# Designing a minibinder against cyclic pyranopterin monophosphate synthase

Target, cyclic pyranopterin monophosphate synthase (possibly a single domain): MSDSPRRLTHVDESGAARMVDVSGKDVTARTATASGRVLVSETVVGLLRGEGVPKGDALGVARVAGIMAAKQTPTLIPLCHPLSISGVSVDLEVTDDPEPSVAIRATVKTTDRTGVEMEALTAVSVAALTVVDMVKAVDKAAVVTDIRVETKTGGKSGDWSRP

Starting binder, 66 residues: RRINKDFVSPELARELRRLVESAKRNPAVRPRNLRTVRRVGRLMGYDARSEADAEEFVALAREAAR

Modelled complex:
């Protein structure tokens, strides 16, 4: 966080919300990766791993949801610029360590004037909500947590990674 | 027939194909998978009312992603 702005960029001098002006920025290749988790029961972990039920598409629906959500980000987050998304991947992993959960990671790529960390966050968020929706009959207590930007690359301000 | 290419990507086309192929093999997931494909299609201007429509939509999405 070495050269972050000293002030909120989505607020003008009067305190009104505004989109950040990017007309002077270069069009460059940019990526962002975000992660998140859905805490679930051990029963859900078993079901997602195919213990006793066909599972072939359970996480596929969540992947589709995340990919679509990344592309719809400007309609969901009003101050985000519409961007030309060149790639989206959404990966989900069922794990017990350190606790029963579905780990989610999204990587978004663009060639444009702003970064895609909001698109990556949106993809993770909607994939997580889709997991909750799919397991809620078995696990009403599932928790979406730890949604965060992990890395961003490209742009004039340089690369960033979560410490 | 045409679709809104703004949402198309190789990743999305591949995942949609997987949902349709799974629906063909597995009756337990068929209604959920076809509903998902239909909803994605509608966002792209295509209404996949049947499995055959879903296959056509996936083919259009895969072609558009090339």
């Amino acid at each position: 966080m070495s050269d972050s702005p000293r002030r909120l960029t989505h607020v003008d001098e009067s305190g009104a919300a505004r989109m950040v002006d990017v007309s002077g920025k270069d069009v460059t290749a940019r990526t962002a990766t975000a992660s998140g988790r859905v805490l679930v029961s051990e029963t859900v972990v078993g079901l997602l791993r195919g213990e006793g039920v066909p599972k072939g598409d359970a996480l596929g629906v969540a992947r589709v949801a995340g990919i679509m959500a990344a592309k719809q980000t400007p309609t969901l987050i009003p101050l985000c610029h519409p961007l030309s998304i060149s790639g989206v991947s959404v990966d989900l992993e069922v794990t017990d360590d350190p606790e029963p959960s579905v780990a989610i990671r999204a990587t978004v790529k663009t060639t444009d004037r702003t970064g895609v960390e909001m698109e990556a966050l949106t993809a993770v968020s909607v994939a997580a909500l889709t997991v909750v929706d799919m397991v809620k009959a078995v696990d009403k207590a599932a928790v979406v947590t730890d949604i965060r930007v992990e890395t961003k690359t490209g742009g004039k301000s340089g690369d960033w990674s979560r410490p | 027939r045409r679709i809104n290419k703004d949402f198309v990507s190789p990743e999305l086309a591949r995942e949609l194909r997987r949902l349709v192929e799974s629906a063909k093999r597995n009756p337990a997931v068929r209604p959920r998978n076809l509903r998902t494909v239909r909803r994605v299609g509608r966002l792209m201007g295509y209404d996949a009312r049947s499995e055959a429509d879903a296959e056509e939509f996936v083919a259009l999405a895969r072609e558009a992603a090339r």

The site is a helical stretch of the target, with hydrophobic V61, V64, I67 and M68 among charged D57, R63 and K71. The binder meets it with a loop and helices 1 and 2. All structures and changes in binding here come from computational prediction, not from the lab.

Each step mutates the best design so far and is compared with it. Mutations are always in the binder, and are carried forward only where stated.

## The middle and edges of the site

Step 1 is E15D, in helix 1, where E15 packs against target R63 and forms a salt bridge with it. Our model estimates that the mutation diminishes binding. No reliable bound arrangement emerges. Aspartate keeps the charge but holds it nearer the backbone, perhaps too close to the target's hydrophobic surface.

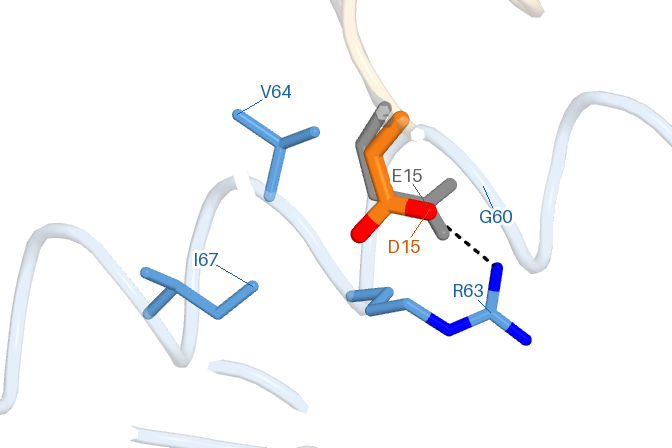
E15D near target G60, R63, V64 and I67, with the old side chain gray, the new one orange and target residues blue. Throughout, dashed lines are the polar contacts of just the one model drawn; the text counts only contacts that most of the models share.

Step 2 is L12Y. This helix 1 leucine rests against target V64, I67 and M68. With tyrosine here, predicted binding is likely to be poorer. The model cannot place the binder with confidence, and the large, rigid ring may simply not fit.

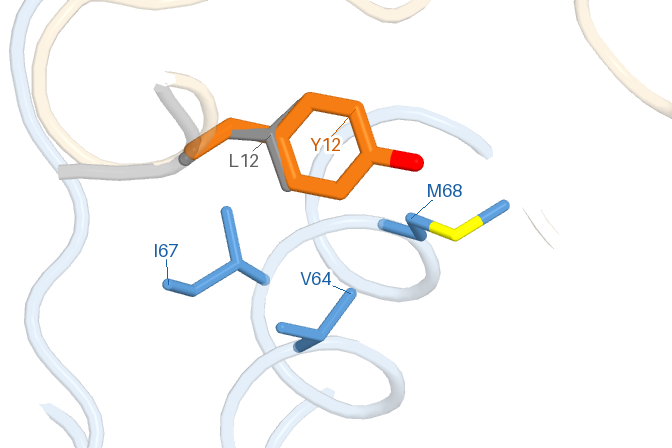
L12Y with target V64, I67 and M68.

Step 3 is V29K, in helix 2, where valine lies against target D57. Taken on its own, V29K appears to disfavor binding in the model. The docking becomes uncertain, so an opposite charge near D57 is evidently no guarantee of a useful salt bridge.

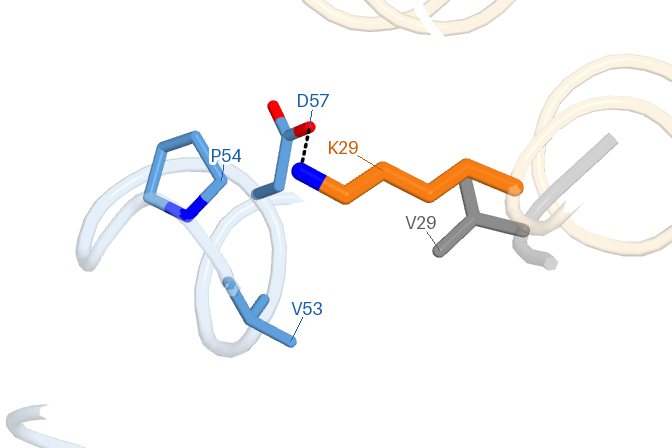
V29K with target V53, P54 and D57.

Step 4 is E11R. In helix 1, E11 grazes target I67 and the strand residues G87 and V88. Our model estimates that the charge reversal weakens binding. It finds no dependable pose, possibly because more positive charge is unwelcome at a site carrying R63 and K71.

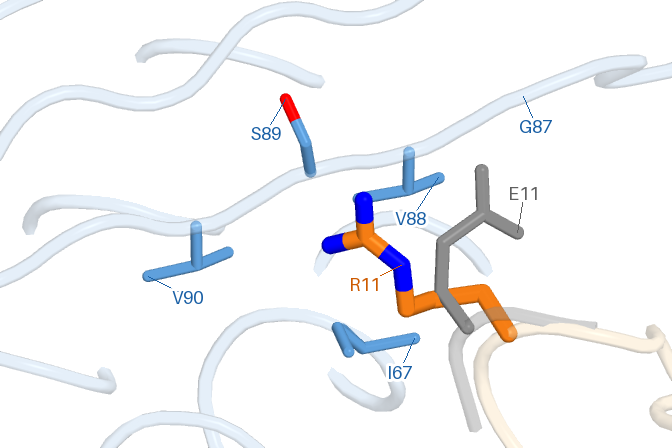
E11R with target I67, G87, V88, S89 and V90.

Step 5 combines V8E and L19R. Loop residue V8 brushes target K71, while L19, in helix 1, packs against target V61. If both are made, predicted binding is likely to be poorer. The binder's placement is unresolved. Arginine may sit badly against valine, but the two effects cannot be separated.

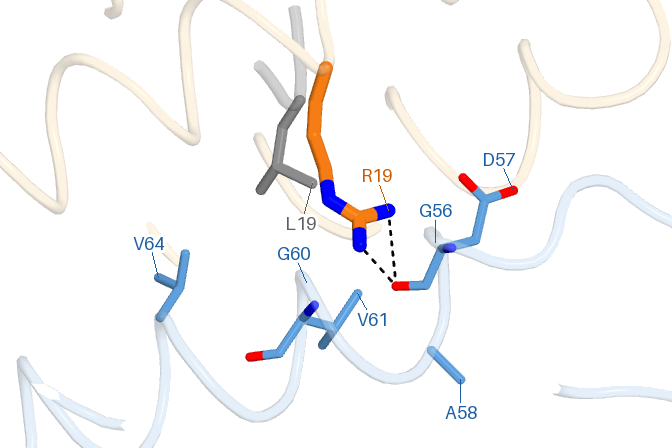
L19R with target G56, D57, A58, G60, V61 and V64.

Step 6, E11L, returns to the glutamate lightly touching target I67, G87 and V88. By itself, leucine appears to disfavor modelled binding. No convincing complex forms. Since arginine also does worse, glutamate may supply a useful charge or polar group.

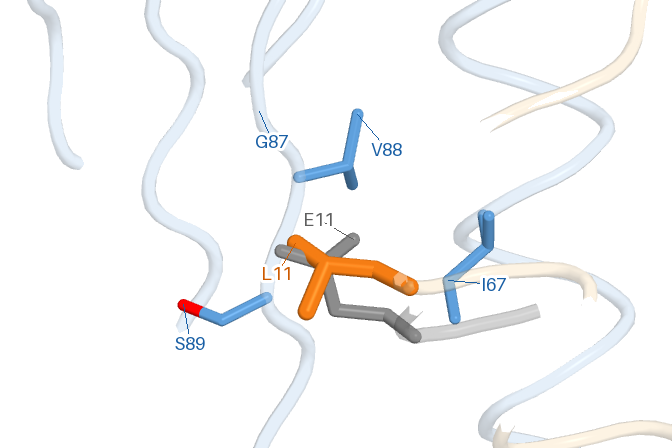
E11L with target I67, G87, V88 and S89.

## The faces opposite target V61, V64 and M68

Step 7 pairs L19A with V40Q. L19 contacts target V61, and V40, in helix 2, contacts target M68. Our model estimates that the pair diminishes binding. The pose is uncertain. Shrinking one hydrophobic side chain and making another polar could each cost packing.

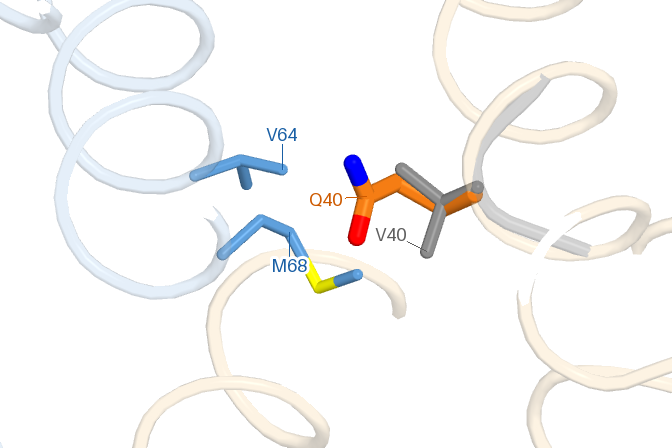
V40Q, laid onto the earlier design's pose, with target V64 and M68.

Step 8 pairs L16M with L19R, both in helix 1. L16 just reaches target V64, and L19 sits on target V61. With these mutations, binding is expected to be poorer. The model settles on no clear arrangement. L19R, shared with step 5, is a natural suspect, though it is never tested alone.

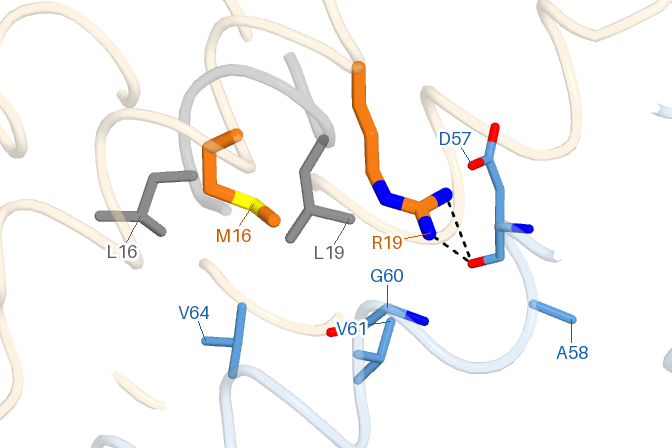
L19R and L16M with target D57, A58, G60, V61 and V64.

Step 9 is L16Y, replacing the leucine that grazes target V64. On its own, it appears roughly binding-neutral in the prediction, and it is not kept. Y16 makes no consistent target contact. Binder E11 gains a hydrogen bond to the backbone of target V88, and binder L12 packs against target K71. Meanwhile binder V29 and N33 let go of target D57, and binder V40 leaves target M68. These gains and losses may cancel.

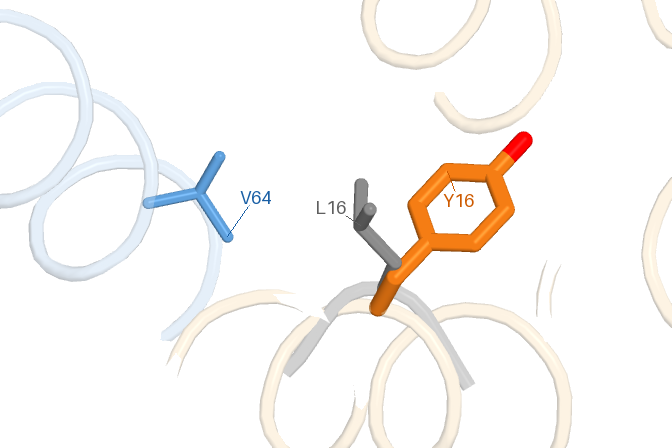
L16Y with target V64.

Step 10, L16Q, changes the same leucine beside target V64. Our model estimates that glutamine reduces binding. No trustworthy pose results. Because tyrosine is tolerated, this position may need a largely hydrophobic side chain, perhaps to support the binder's own fold.

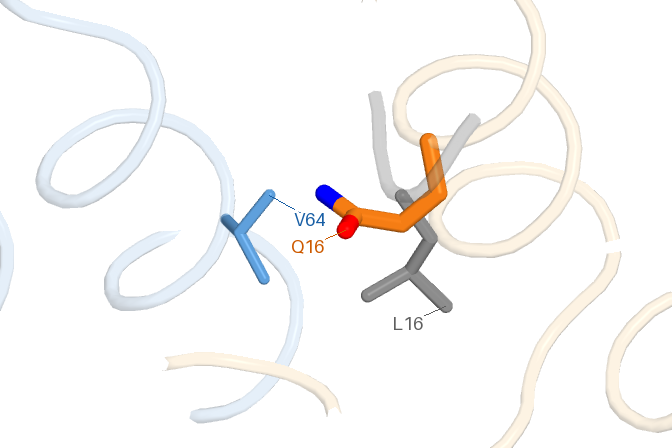
L16Q with target V64.

## Helix 2 along the target

Step 11 is L43V, at a leucine that packs against target M68. If it is made, predicted binding is likely to be far better, and the variant becomes the best design so far. V43 still rests on M68, while binder L12 loses its packing against target V64. The contacts do not explain so large a gain, though a shorter side chain may let the helix seat more comfortably.

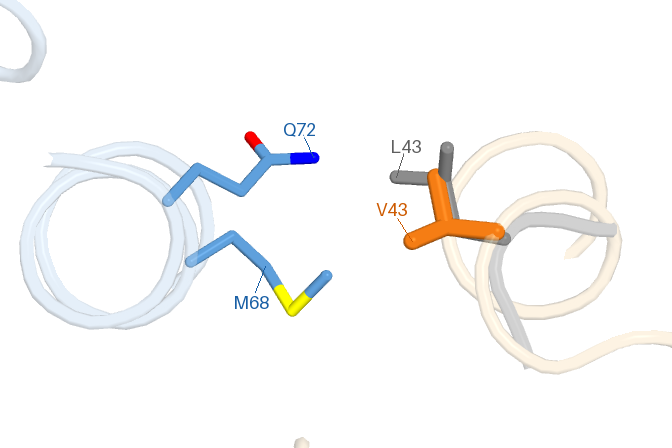
L43V with target M68 and Q72.

Step 12, now with V43 in place, is M44R. M44 has no regular contact with the target. Taken alone, the mutation appears to disfavor binding in the model. R44 only skims target M68. Binder R25 gains a salt bridge with target D57, and binder T36 meets target V61. However, binder F7 loses its packing on target M68 and K71, and binder V29 leaves D57. The loss at F7 may outweigh the gains.

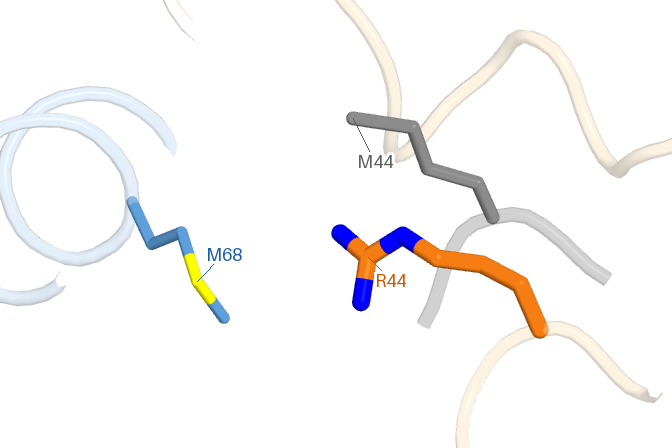
M44R with target M68.

Step 13 is N33K. In the best design so far, N33 lightly touches target D57 and V61. Our model estimates that lysine sharply diminishes binding. The binder has no well-defined placement. As at position 29, adding a positive charge near D57 brings no benefit.

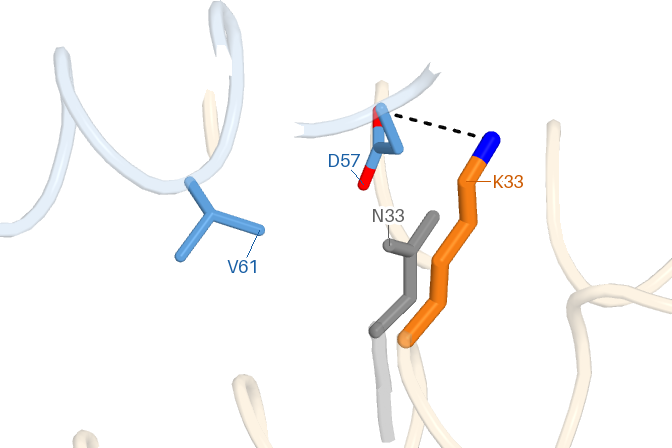
N33K with target D57 and V61.

Step 14, N33Q, lengthens that asparagine beside target D57 and V61 while keeping its amide. With this mutation, predicted binding is likely to be far poorer. The docking is again unreliable. Lysine and glutamine differ in charge but are both longer than asparagine, which suggests that space is limited.

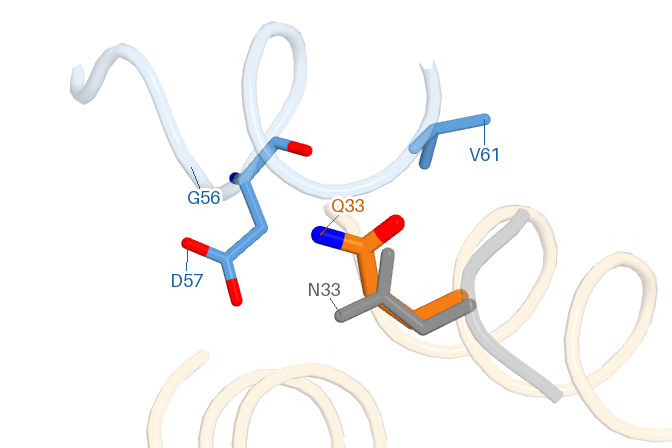
N33Q with target G56, D57 and V61.

## Around target R63 and V61

Step 15 is E15A, at the glutamate that packs against and ion-pairs with target R63. Taken on its own, it appears to favor modelled binding strongly, and it joins L43V in the best design so far. A15 makes only light contact with target R63, V64 and I67. Binder L19 now packs against target V64, binder T36 meets target V61, and binder F7 regains a backbone hydrogen bond to target K71.

The salt bridge is therefore dispensable in the model. Read alongside E15D, this suggests that a carboxylate is awkward here, while small, helix-favoring alanine lets the surrounding surfaces close together.

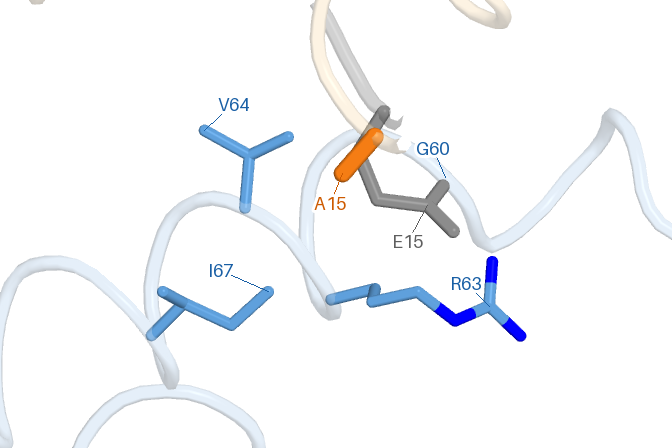
E15A with target G60, R63, V64 and I67.

Step 16 combines L34F and G41A in helix 2, where neither original residue consistently touches the target. Our model estimates that the pair boosts binding, and both are carried forward. The new side chains also make no lasting target contact. Binder R32 gains a salt bridge with target E51, while binder S22 loses a hydrogen bond to target D57 and binder T36 leaves target V64. The effect is probably indirect: alanine may steady the helix and phenylalanine may improve internal packing, but neither can be credited alone.

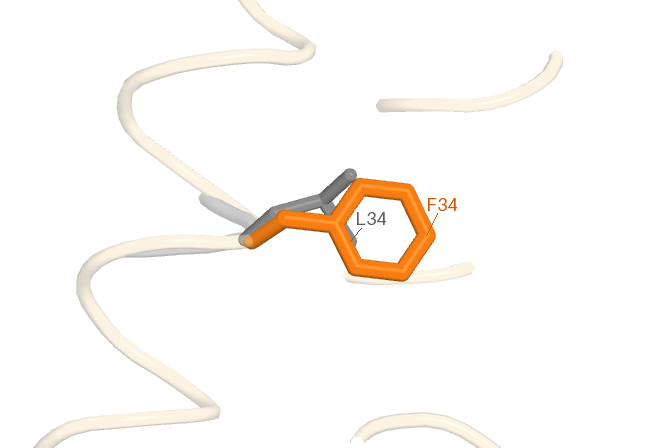
L34F, with no target residue near enough to be drawn.

Step 17 is L19T, at a leucine now nestled against target G60, V61 and V64. If it is made, predicted binding is likely to be far poorer. The model loses confidence in the pose. Threonine is shorter, more polar and less suited to a helix, so it probably cannot cover this patch. The earlier variants containing arginine or alanine here fit that reading.

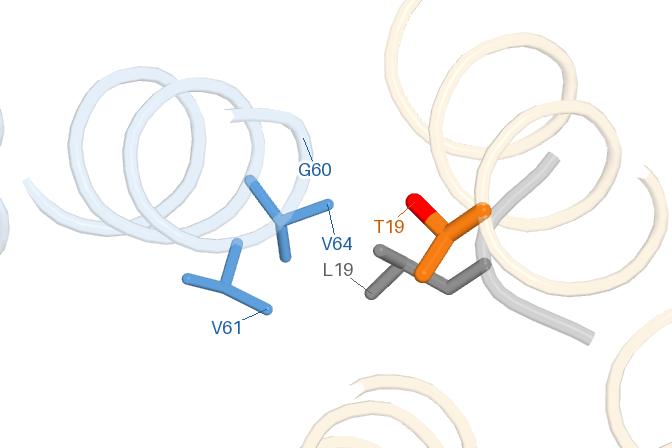
L19T with target G60, V61 and V64.

## What this target wants

The best design overall comes from step 16 and carries E15A, L34F, G41A and L43V. Its interface is confidently modelled, and its predicted binding is far better than that of the starting design.

Final binder: RRINKDFVSPELARALRRLVESAKRNPAVRPRNFRTVRRVARVMGYDARSEADAEEFVALAREAAR

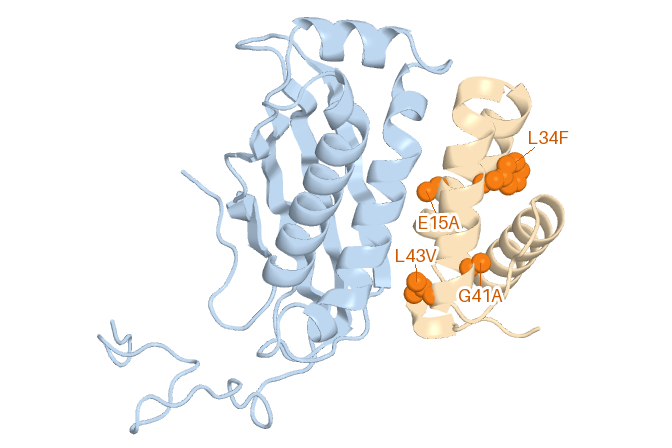
The final complex, with the target pale blue, the binder pale orange and side chains that differ from the start as orange spheres.

The predictions favor hydrophobic side chains of the right size along the target helix. Binder F7 covers target M68, K71 and Q72, and binder L12 covers target I67 and M68. Binder V40 and V43 also meet M68, with valine preferred to leucine at 43. Binder L16 rests on target V64, binder L19 on target G60, V61 and V64, and binder T36 on V61.

Charged residues line the rim. Binder R25 pairs with target D57 and hydrogen-bonds to the backbone of target V53. Binder R32 pairs with target E51 and hydrogen-bonds to the backbone of target A58. Neither arginine is tested by mutation. Binder E11 rests against target V88 and is preferred to arginine or leucine.

Within the binder, the predictions favor alanine over an acid at 15, and F34 with A41 behind the contact surface. They argue against tyrosine at 12, glutamine at 16, a short or polar residue at 19, longer side chains at 33, and added positive charge at 29 or 44. Overall, close fit appears to count for more here than simply placing opposite charges side by side.